Nanobody design against a ChrR-like cupin domain

A loop valine, lodged between a methionine and a proline, is the landmark of this site on a bacterial ChrR-like cupin domain-containing protein. Around it, strands and loops mix hydrophobic side chains with glycines and charged residues. Every structure and outcome described here is a computer prediction, and none comes from a laboratory measurement.

Target sequence: MEGASLTLSPHCQEGGRMPQSDSSPRTQSPAVPPWRSVRIDDVEPVIVGPGCLRRDLPSTRDVRVWVVDMVPGSQWPSVDVHDTGEEVFVMSGELIEGEQRLGPGSYLFFPPGSRHQPRTETGVRLFGINPVAPVVAR

Starting nanobody: QVQLVESGGGLVQPGGRLRLSCAASGFTLPPTLMQWYRQSPGTERELVAAIILSSGRTDYGDSVKGRFTISRDNAKTTVYLEMNSLKPEDTATYYCSAARTYLAYWGRGTQVTVSS

Structure prediction before any mutation:
Amino acid sequence: MEGASLTLSPHCQEGGRMPQSDSSPRTQSPAVPPWRSVRIDDVEPVIVGPGCLRRDLPSTRDVRVWVVDMVPGSQWPSVDVHDTGEEVFVMSGELIEGEQRLGPGSYLFFPPGSRHQPRTETGVRLFGINPVAPVVAR
Amino acid sequence: QVQLVESGGGLVQPGGRLRLSCAASGFTLPPTLMQWYRQSPGTERELVAAIILSSGRTDYGDSVKGRFTISRDNAKTTVYLEMNSLKPEDTATYYCSAARTYLAYWGRGTQVTVSS
Repeated sequence: MEGASLTLSPHCQEGGRMPQSDSSPRTQSPAVPPWRSVRIDDVEPVIVGPGCLRRDLPSTRDVRVWVVDMVPGSQWPSVDVHDTGEEVFVMSGELIEGEQRLGPGSYLFFPPGSRHQPRTETGVRLFGINPVAPVVAR
Repeated sequence: QVQLVESGGGLVQPGGRLRLSCAASGFTLPPTLMQWYRQSPGTERELVAAIILSSGRTDYGDSVKGRFTISRDNAKTTVYLEMNSLKPEDTATYYCSAARTYLAYWGRGTQVTVSS
């Protein structure tokens, strides 16, 4: 609900407690930004297929967050199978999934075990999230 | 204003070699990805080789692995395709492509003909 709301107060220490006496550090900066930003276009991509680039973004959760660029006329290199599921948002251009054409603002989700091989005629930029596979028990 | 100029195509005998060049200019920010594609008459355009300019990571189409090598000269914003052990099925128009995001720019292509 709080879209870009600030969740600043992880350092709200608590109530009522006296700091201790103390010597607050003399040169210490009191502010560490509570948030960070990354420009997608500054992230180094990897090639995942012909005309297909992925940029992996940082995340504060156990998910992989990424942006994929597919140039016009490209297709994902193989049938993609999602062991842990995948959520995709079309940022720009048009994604083709099977017989469906999906423009900007489209949100898709693929349950674990789903199979698909997306393509594009116009080029497309996708934002997506995959749950991280559970750590294999020792 | 973006221009991609391919050169180095020609006629060569089977087993021969050629080196293609693609010089890119006019980009406001450097391209991230440069690729070589080829198209033979009656076929769809296929990927030959790709390189990420910043890292040098490469990828190749299956039909050319081990025979073709893509390389870069970032000072000139130029990529090369060394083609060895050429076969008649490598005959095609070879196109250079450059992209920074999902939009791609293409050169006009250079013809490679492998014939005895």

Residues are numbered sequentially along each chain, without an antibody scheme, which makes that valine the target's Val71. Every change is in the nanobody, and each mutant is made from and compared with the running best, initially the starting design.

1. Ala104, in the binder's CDR3, rests against the target's Val71. What does Ala104Tyr do? The mutant scores below the starting design. It has no reliable pose, so its contacts are unknown, but a phenol ring may need more room than the methyl group it replaces.

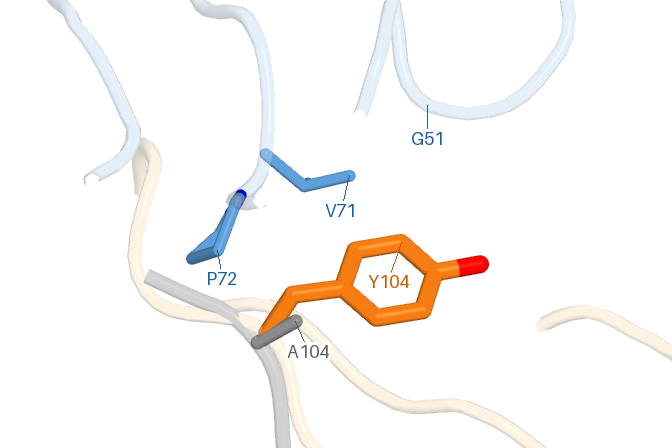
Ala104Tyr is shown with the old side chain in gray, the new one in orange, and target residues Gly51, Val71 and Pro72 in blue. The close-ups each come from a single predicted structure, whose polar contacts are dashed; the text goes by what most predictions agree on, which may be fewer bonds.

2. Thr32 in CDR1 lies against the target's Pro45, and Ser54 in CDR2 hydrogen-bonds to the target's Glu44. How do Thr32Leu and Ser54Thr fare together? The predicted effect is negative, and the binder cannot be placed with confidence. Added bulk may crowd this target loop, though neither change can be blamed individually.

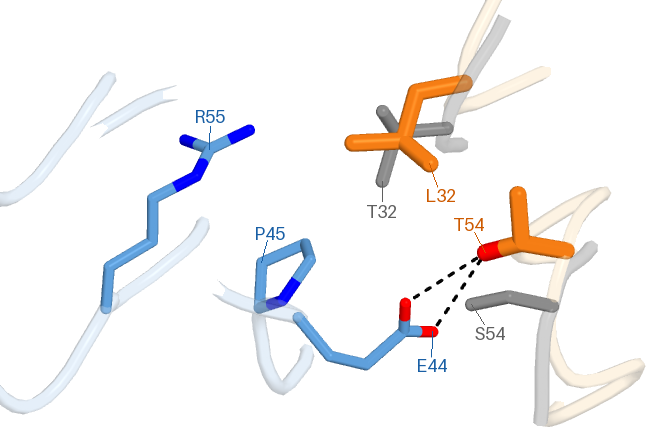
Thr32Leu and Ser54Thr appear with target residues Glu44, Pro45 and Arg55.

3. Tyr102 in CDR3 spreads across the target's Asp69, Ser92, Gly123, Val124 and Arg125. What follows from Tyr102Lys? This mutant is expected to be a weaker binder, and its pose is uncertain. Lysine could in principle pair with the aspartate, but a thin, flexible chain probably covers these strands less well than a flat ring.

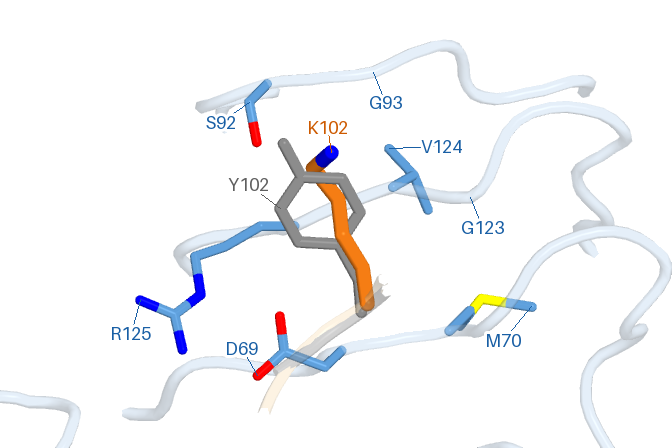
Tyr102Lys is shown with target residues including Asp69, Ser92, Val124 and Arg125.

4. Ala99 in CDR3 only grazes the target's Val71. How does Ala99Met compare? It scores far above the starting design and becomes the running best. Methionine reaches the target's Gly51, Leu53, Asp69 and Val71, suggesting that its pliable, nonpolar chain fills a gap. The binder's Gln35 also gains a hydrogen bond to the target's Gly51 backbone, while its Thr32 trades the target's Pro45 for Leu53.

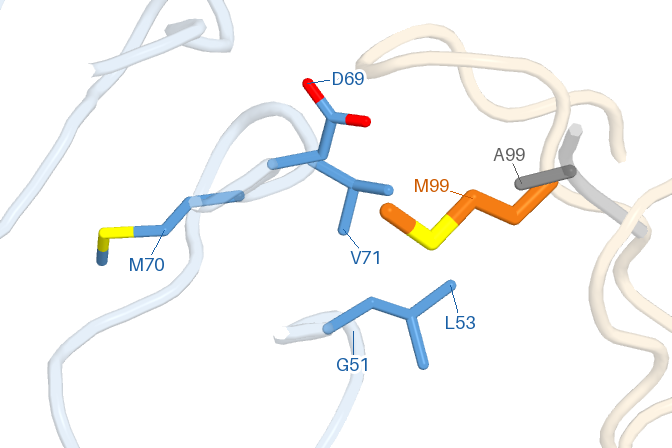
Ala99Met appears among target residues Gly51, Leu53, Asp69, Met70 and Val71.

5. With Met99 in the binder, Ala104 still sits against the target's Val71. What does Ala104Tyr do in this setting? The predicted effect is strongly negative. No dependable pose emerges, and the ring plausibly cannot fit while the surrounding contacts stay as they are.

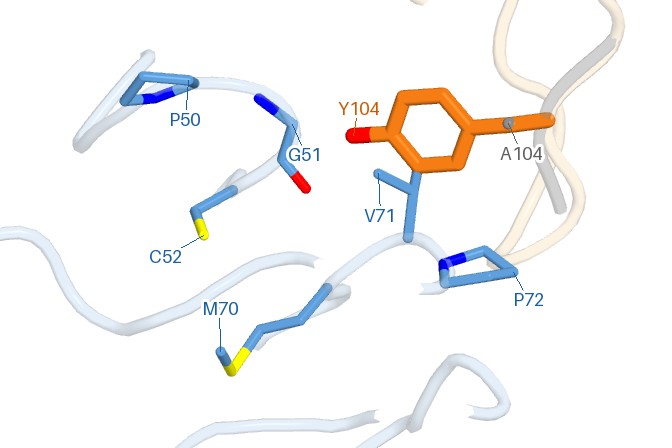
Ala104Tyr is laid onto the earlier design's pose, with target residues including Gly51, Val71 and Pro72.

6. Gln35 in CDR1 hydrogen-bonds to the target's Gly51 backbone, as the binder's Ser54 does to the target's Glu44. What comes of Gln35Thr with Ser54Lys? The pair scores far below the running best. Neither new residue holds a lasting contact, although the binder's Ser55 picks up a bond to that glutamate. Losing the original bonds probably hurts, but their separate costs are unknown.

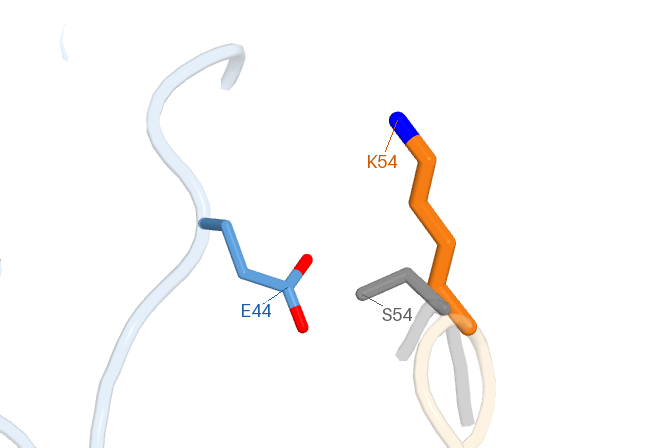
Ser54Lys is shown with the target's Glu44.

7. What happens when the binder's Gln35, bonded to the target's Gly51 backbone, is changed alone by Gln35Tyr? A much weaker binder is expected. Its placement is unresolved, but a rigid ring probably cannot reproduce the amide's hydrogen bond within the same space.

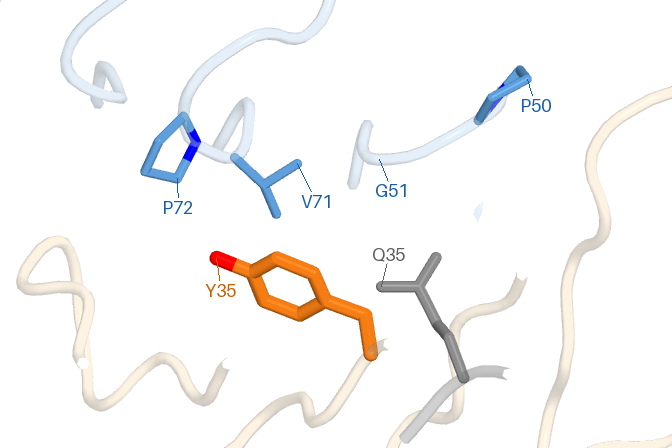
Gln35Tyr appears with target residues Pro50, Gly51, Val71 and Pro72.

8. The binder's Met99 nestles among the target's Gly51, Leu53, Asp69 and Val71. Where does Met99Trp leave the design? It scores far below the running best, with no trustworthy pose. Since methionine outperforms both alanine and tryptophan, the space seems to suit a side chain that is long enough to fill it, yet slender enough to adapt.

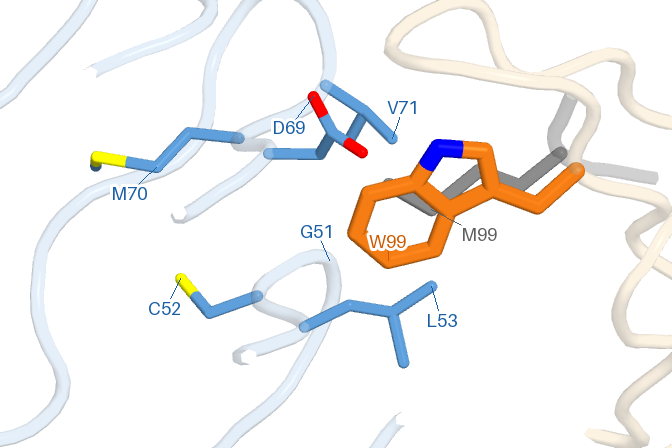
Met99Trp is shown with target residues including Gly51, Leu53, Asp69 and Val71.

9. The binder's Tyr102 covers the target's Asp69, Ser92 and Gly123 through Arg125. What is the effect of Tyr102Arg? The predicted effect is large and negative. Arginine hydrogen-bonds to the target's Ser92 and Thr122 backbone and touches Val124, but the other tyrosine contacts vanish, as does the bond from the binder's Gln35. Together with the lysine result, this suggests that a flexible cation substitutes poorly for the ring, even when it adds hydrogen bonds.

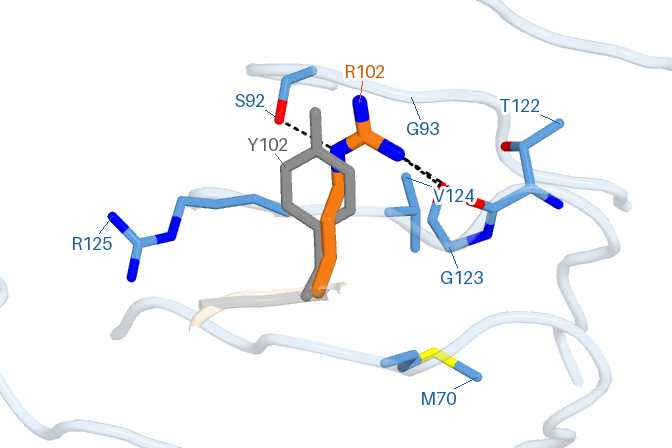
Tyr102Arg appears with target residues including Ser92, Thr122, Val124 and Arg125.

10. Leu103 in CDR3 lightly brushes the target's Val71. How does Leu103Tyr fare? The mutant is expected to be a much weaker binder. Tyrosine makes the same marginal contact, and the binder's Ser55 gains a hydrogen bond to the target's Glu44. These contacts do not explain the drop.

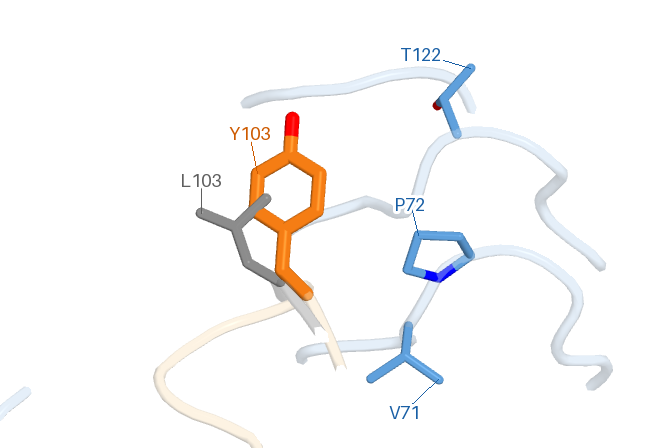
Leu103Tyr is shown with target residues Val71, Pro72 and Thr122.

11. Thr101 in CDR3 is in faint contact with the target's Asp69 and Arg125. What does Thr101Glu bring? It scores about level with the running best and is not carried forward. The glutamate lies near the target's Asp41, another negative charge. Solvent exposure or the target's positive Arg125 may soften the repulsion.

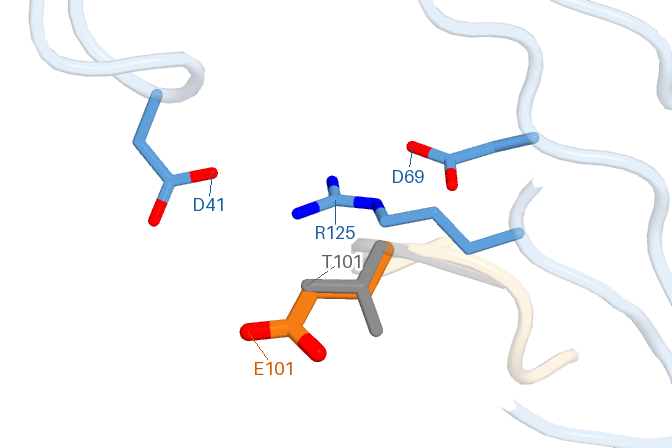
Thr101Glu appears with target residues Asp41, Asp69 and Arg125.

12. The binder's Leu103 just reaches the target's Val71. What about Leu103Phe? This mutant scores far below the running best. Phenylalanine finds no stable contact, and the binder's Gln35 loses its backbone bond. The binder's Thr32 leaves the target's Leu53 for Pro45 and Arg55, while its Ser55 bonds to the target's Glu44. With both aromatic replacements faring badly, leucine may matter for the shape of CDR3.

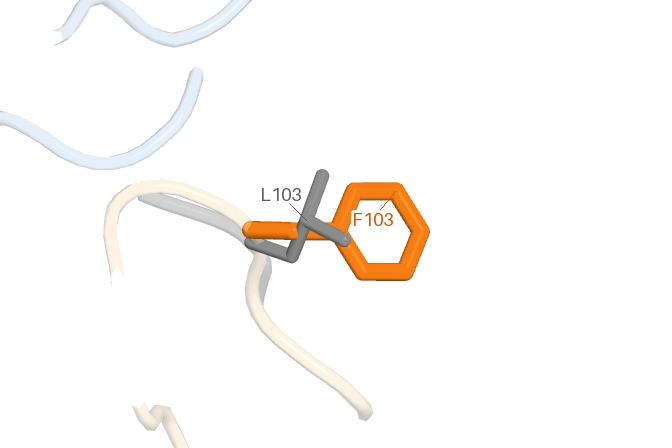
Leu103Phe is shown with no target residue near enough to draw.

13. Ala50 in CDR2 skims the target's Ile47. What results from Ala50Gly? The predicted effect is roughly neutral, and alanine stays. Glycine has no persistent contact, while the binder's Ser55 bonds to the target's Glu44. The methyl group apparently contributes little.

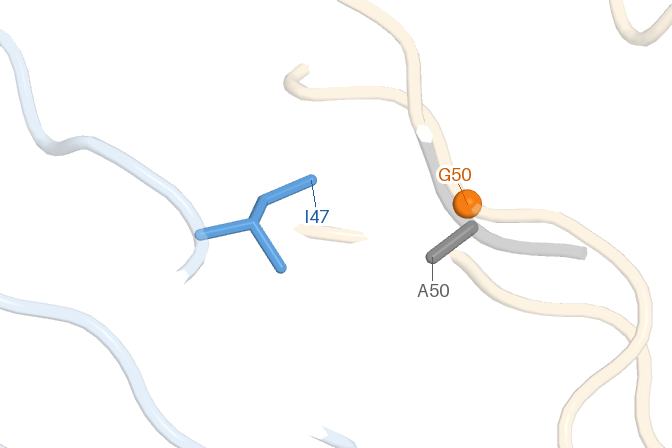
Ala50Gly appears with the target's Ile47.

14. Arg57 in CDR2 makes glancing contact with the target's Val46 and Ile47. How does Arg57Gly compare? It is expected to be a stronger binder and becomes the running best, retaining Met99. Glycine only brushes the target's Ile47, so no new contact explains the gain. Removing a long, charged chain beside a hydrophobic strand may help, as may a more flexible CDR2 backbone.

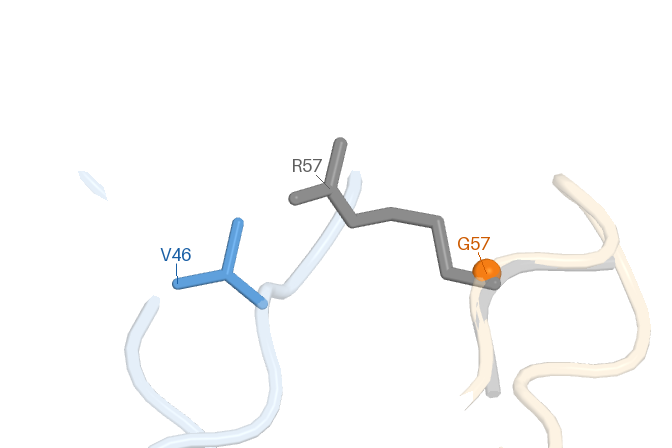
Arg57Gly is shown with the target's Val46.

15. The binder now carries Gly57 and Met99, and its Ala104 leans on the target's Val71. What does Ala104Tyr do here? It scores far below the running best and yields no convincing pose. The CDR2 change apparently does nothing to make room for the ring.

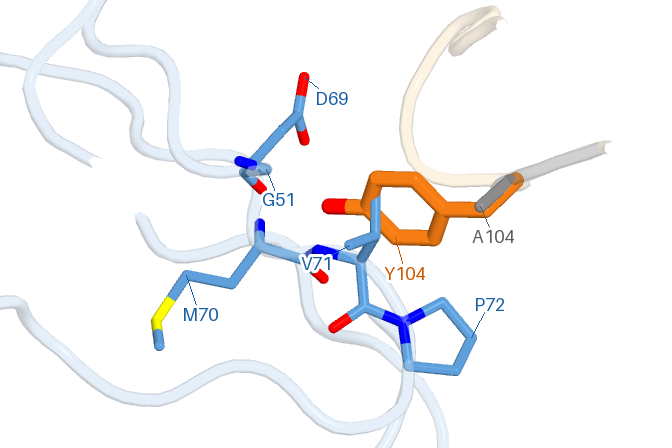
Ala104Tyr is overlaid on the earlier design's pose, with target residues including Asp69, Val71 and Pro72.

16. The binder's Ser54 hydrogen-bonds to the target's Glu44. What follows from Ser54Glu? The predicted effect is sharply negative. Two carboxylates now sit close together, and their repulsion probably unsettles the wider interface. The binder's Gln35, Ile52 and Asp59 lose contacts with the target's Gly51, Val46 and Ile47, respectively.

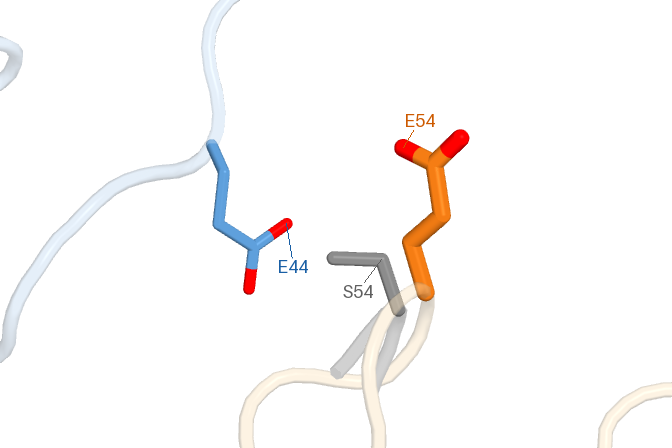
Ser54Glu appears with the target's Glu44.

17. The binder's Gln35 bonds to the target's Gly51 backbone, and its Ala104 rests on the target's Val71. How do Gln35Tyr and Ala104Tyr fare together? The mutant scores above the running best and replaces it. The pose shifts, setting Tyr35 against the target's Val71 and Tyr104 against the target's Pro72 and Gly123. In the binder's framework, Tyr37 gains a bond to the target's Pro72 backbone, and Leu47 reaches the target's Val71 and Ser74. The binder's Thr32, Leu33 and Met99 give up the target's Leu53, Ile47 and Gly51, respectively. Each change is harmful alone in the settings tried, so the rings likely cooperate to support the new pose.

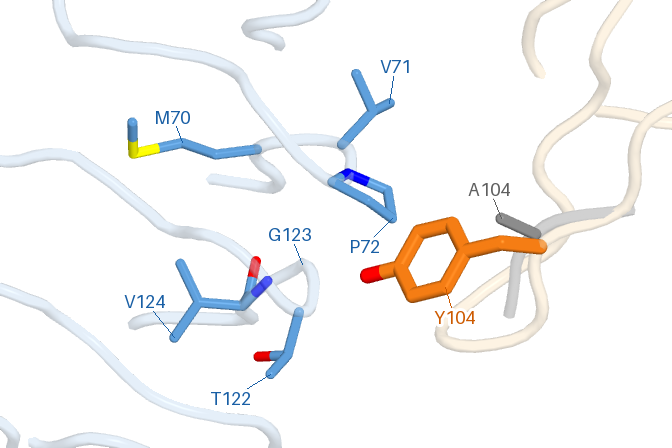
Ala104Tyr is shown with the earlier binder laid onto the mutant's pose, near target residues including Val71, Pro72 and Gly123.

The overall best combines Gln35Tyr, Arg57Gly, Ala99Met and Ala104Tyr. It scores far above the starting design, and its interface is predicted with confidence.

Final nanobody: QVQLVESGGGLVQPGGRLRLSCAASGFTLPPTLMYWYRQSPGTERELVAAIILSSGGTDYGDSVKGRFTISRDNAKTTVYLEMNSLKPEDTATYYCSAMRTYLYYWGRGTQVTVSS

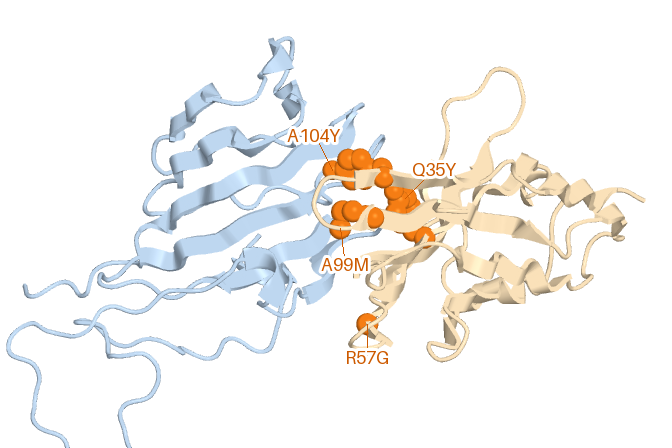
The final complex shows the target in pale blue and the binder in pale orange, with side chains that differ from the start as orange spheres.

The predictions favor a binder that surrounds the target's Val71 and Pro72 with well-fitted nonpolar surface. The largest gain comes from methionine at binder position 99, where alanine seems too short and tryptophan too bulky. Tyrosines at 35 and 104 are favored as a pair. The framework joins in through Tyr37, Leu47 and Arg45, the last touching the target's Pro72 and bonding to its Glu121 backbone.

Elsewhere, the binder's hydrophobic Leu33 and Ile52 meet the target's Leu53, with Ile52 also covering target residues Pro45 through Ile47. Hydrogen bonds link the binder's Ser54, Asp59 and Thr101 to the target's Glu44, Gly49 backbone and Asp41, respectively. In CDR2, the predictions favor a small hydroxyl side chain at 54 and glycine over arginine at 57. They also favor keeping the binder's Tyr102 and Leu103, although both are tested only before the pose shifts and neither is among the main final contacts.

The changes to avoid, by these predictions, are a negative charge at binder position 54, a positive charge at 102, an aromatic ring at 99 or 103, and a tyrosine at 35 or 104 without its partner.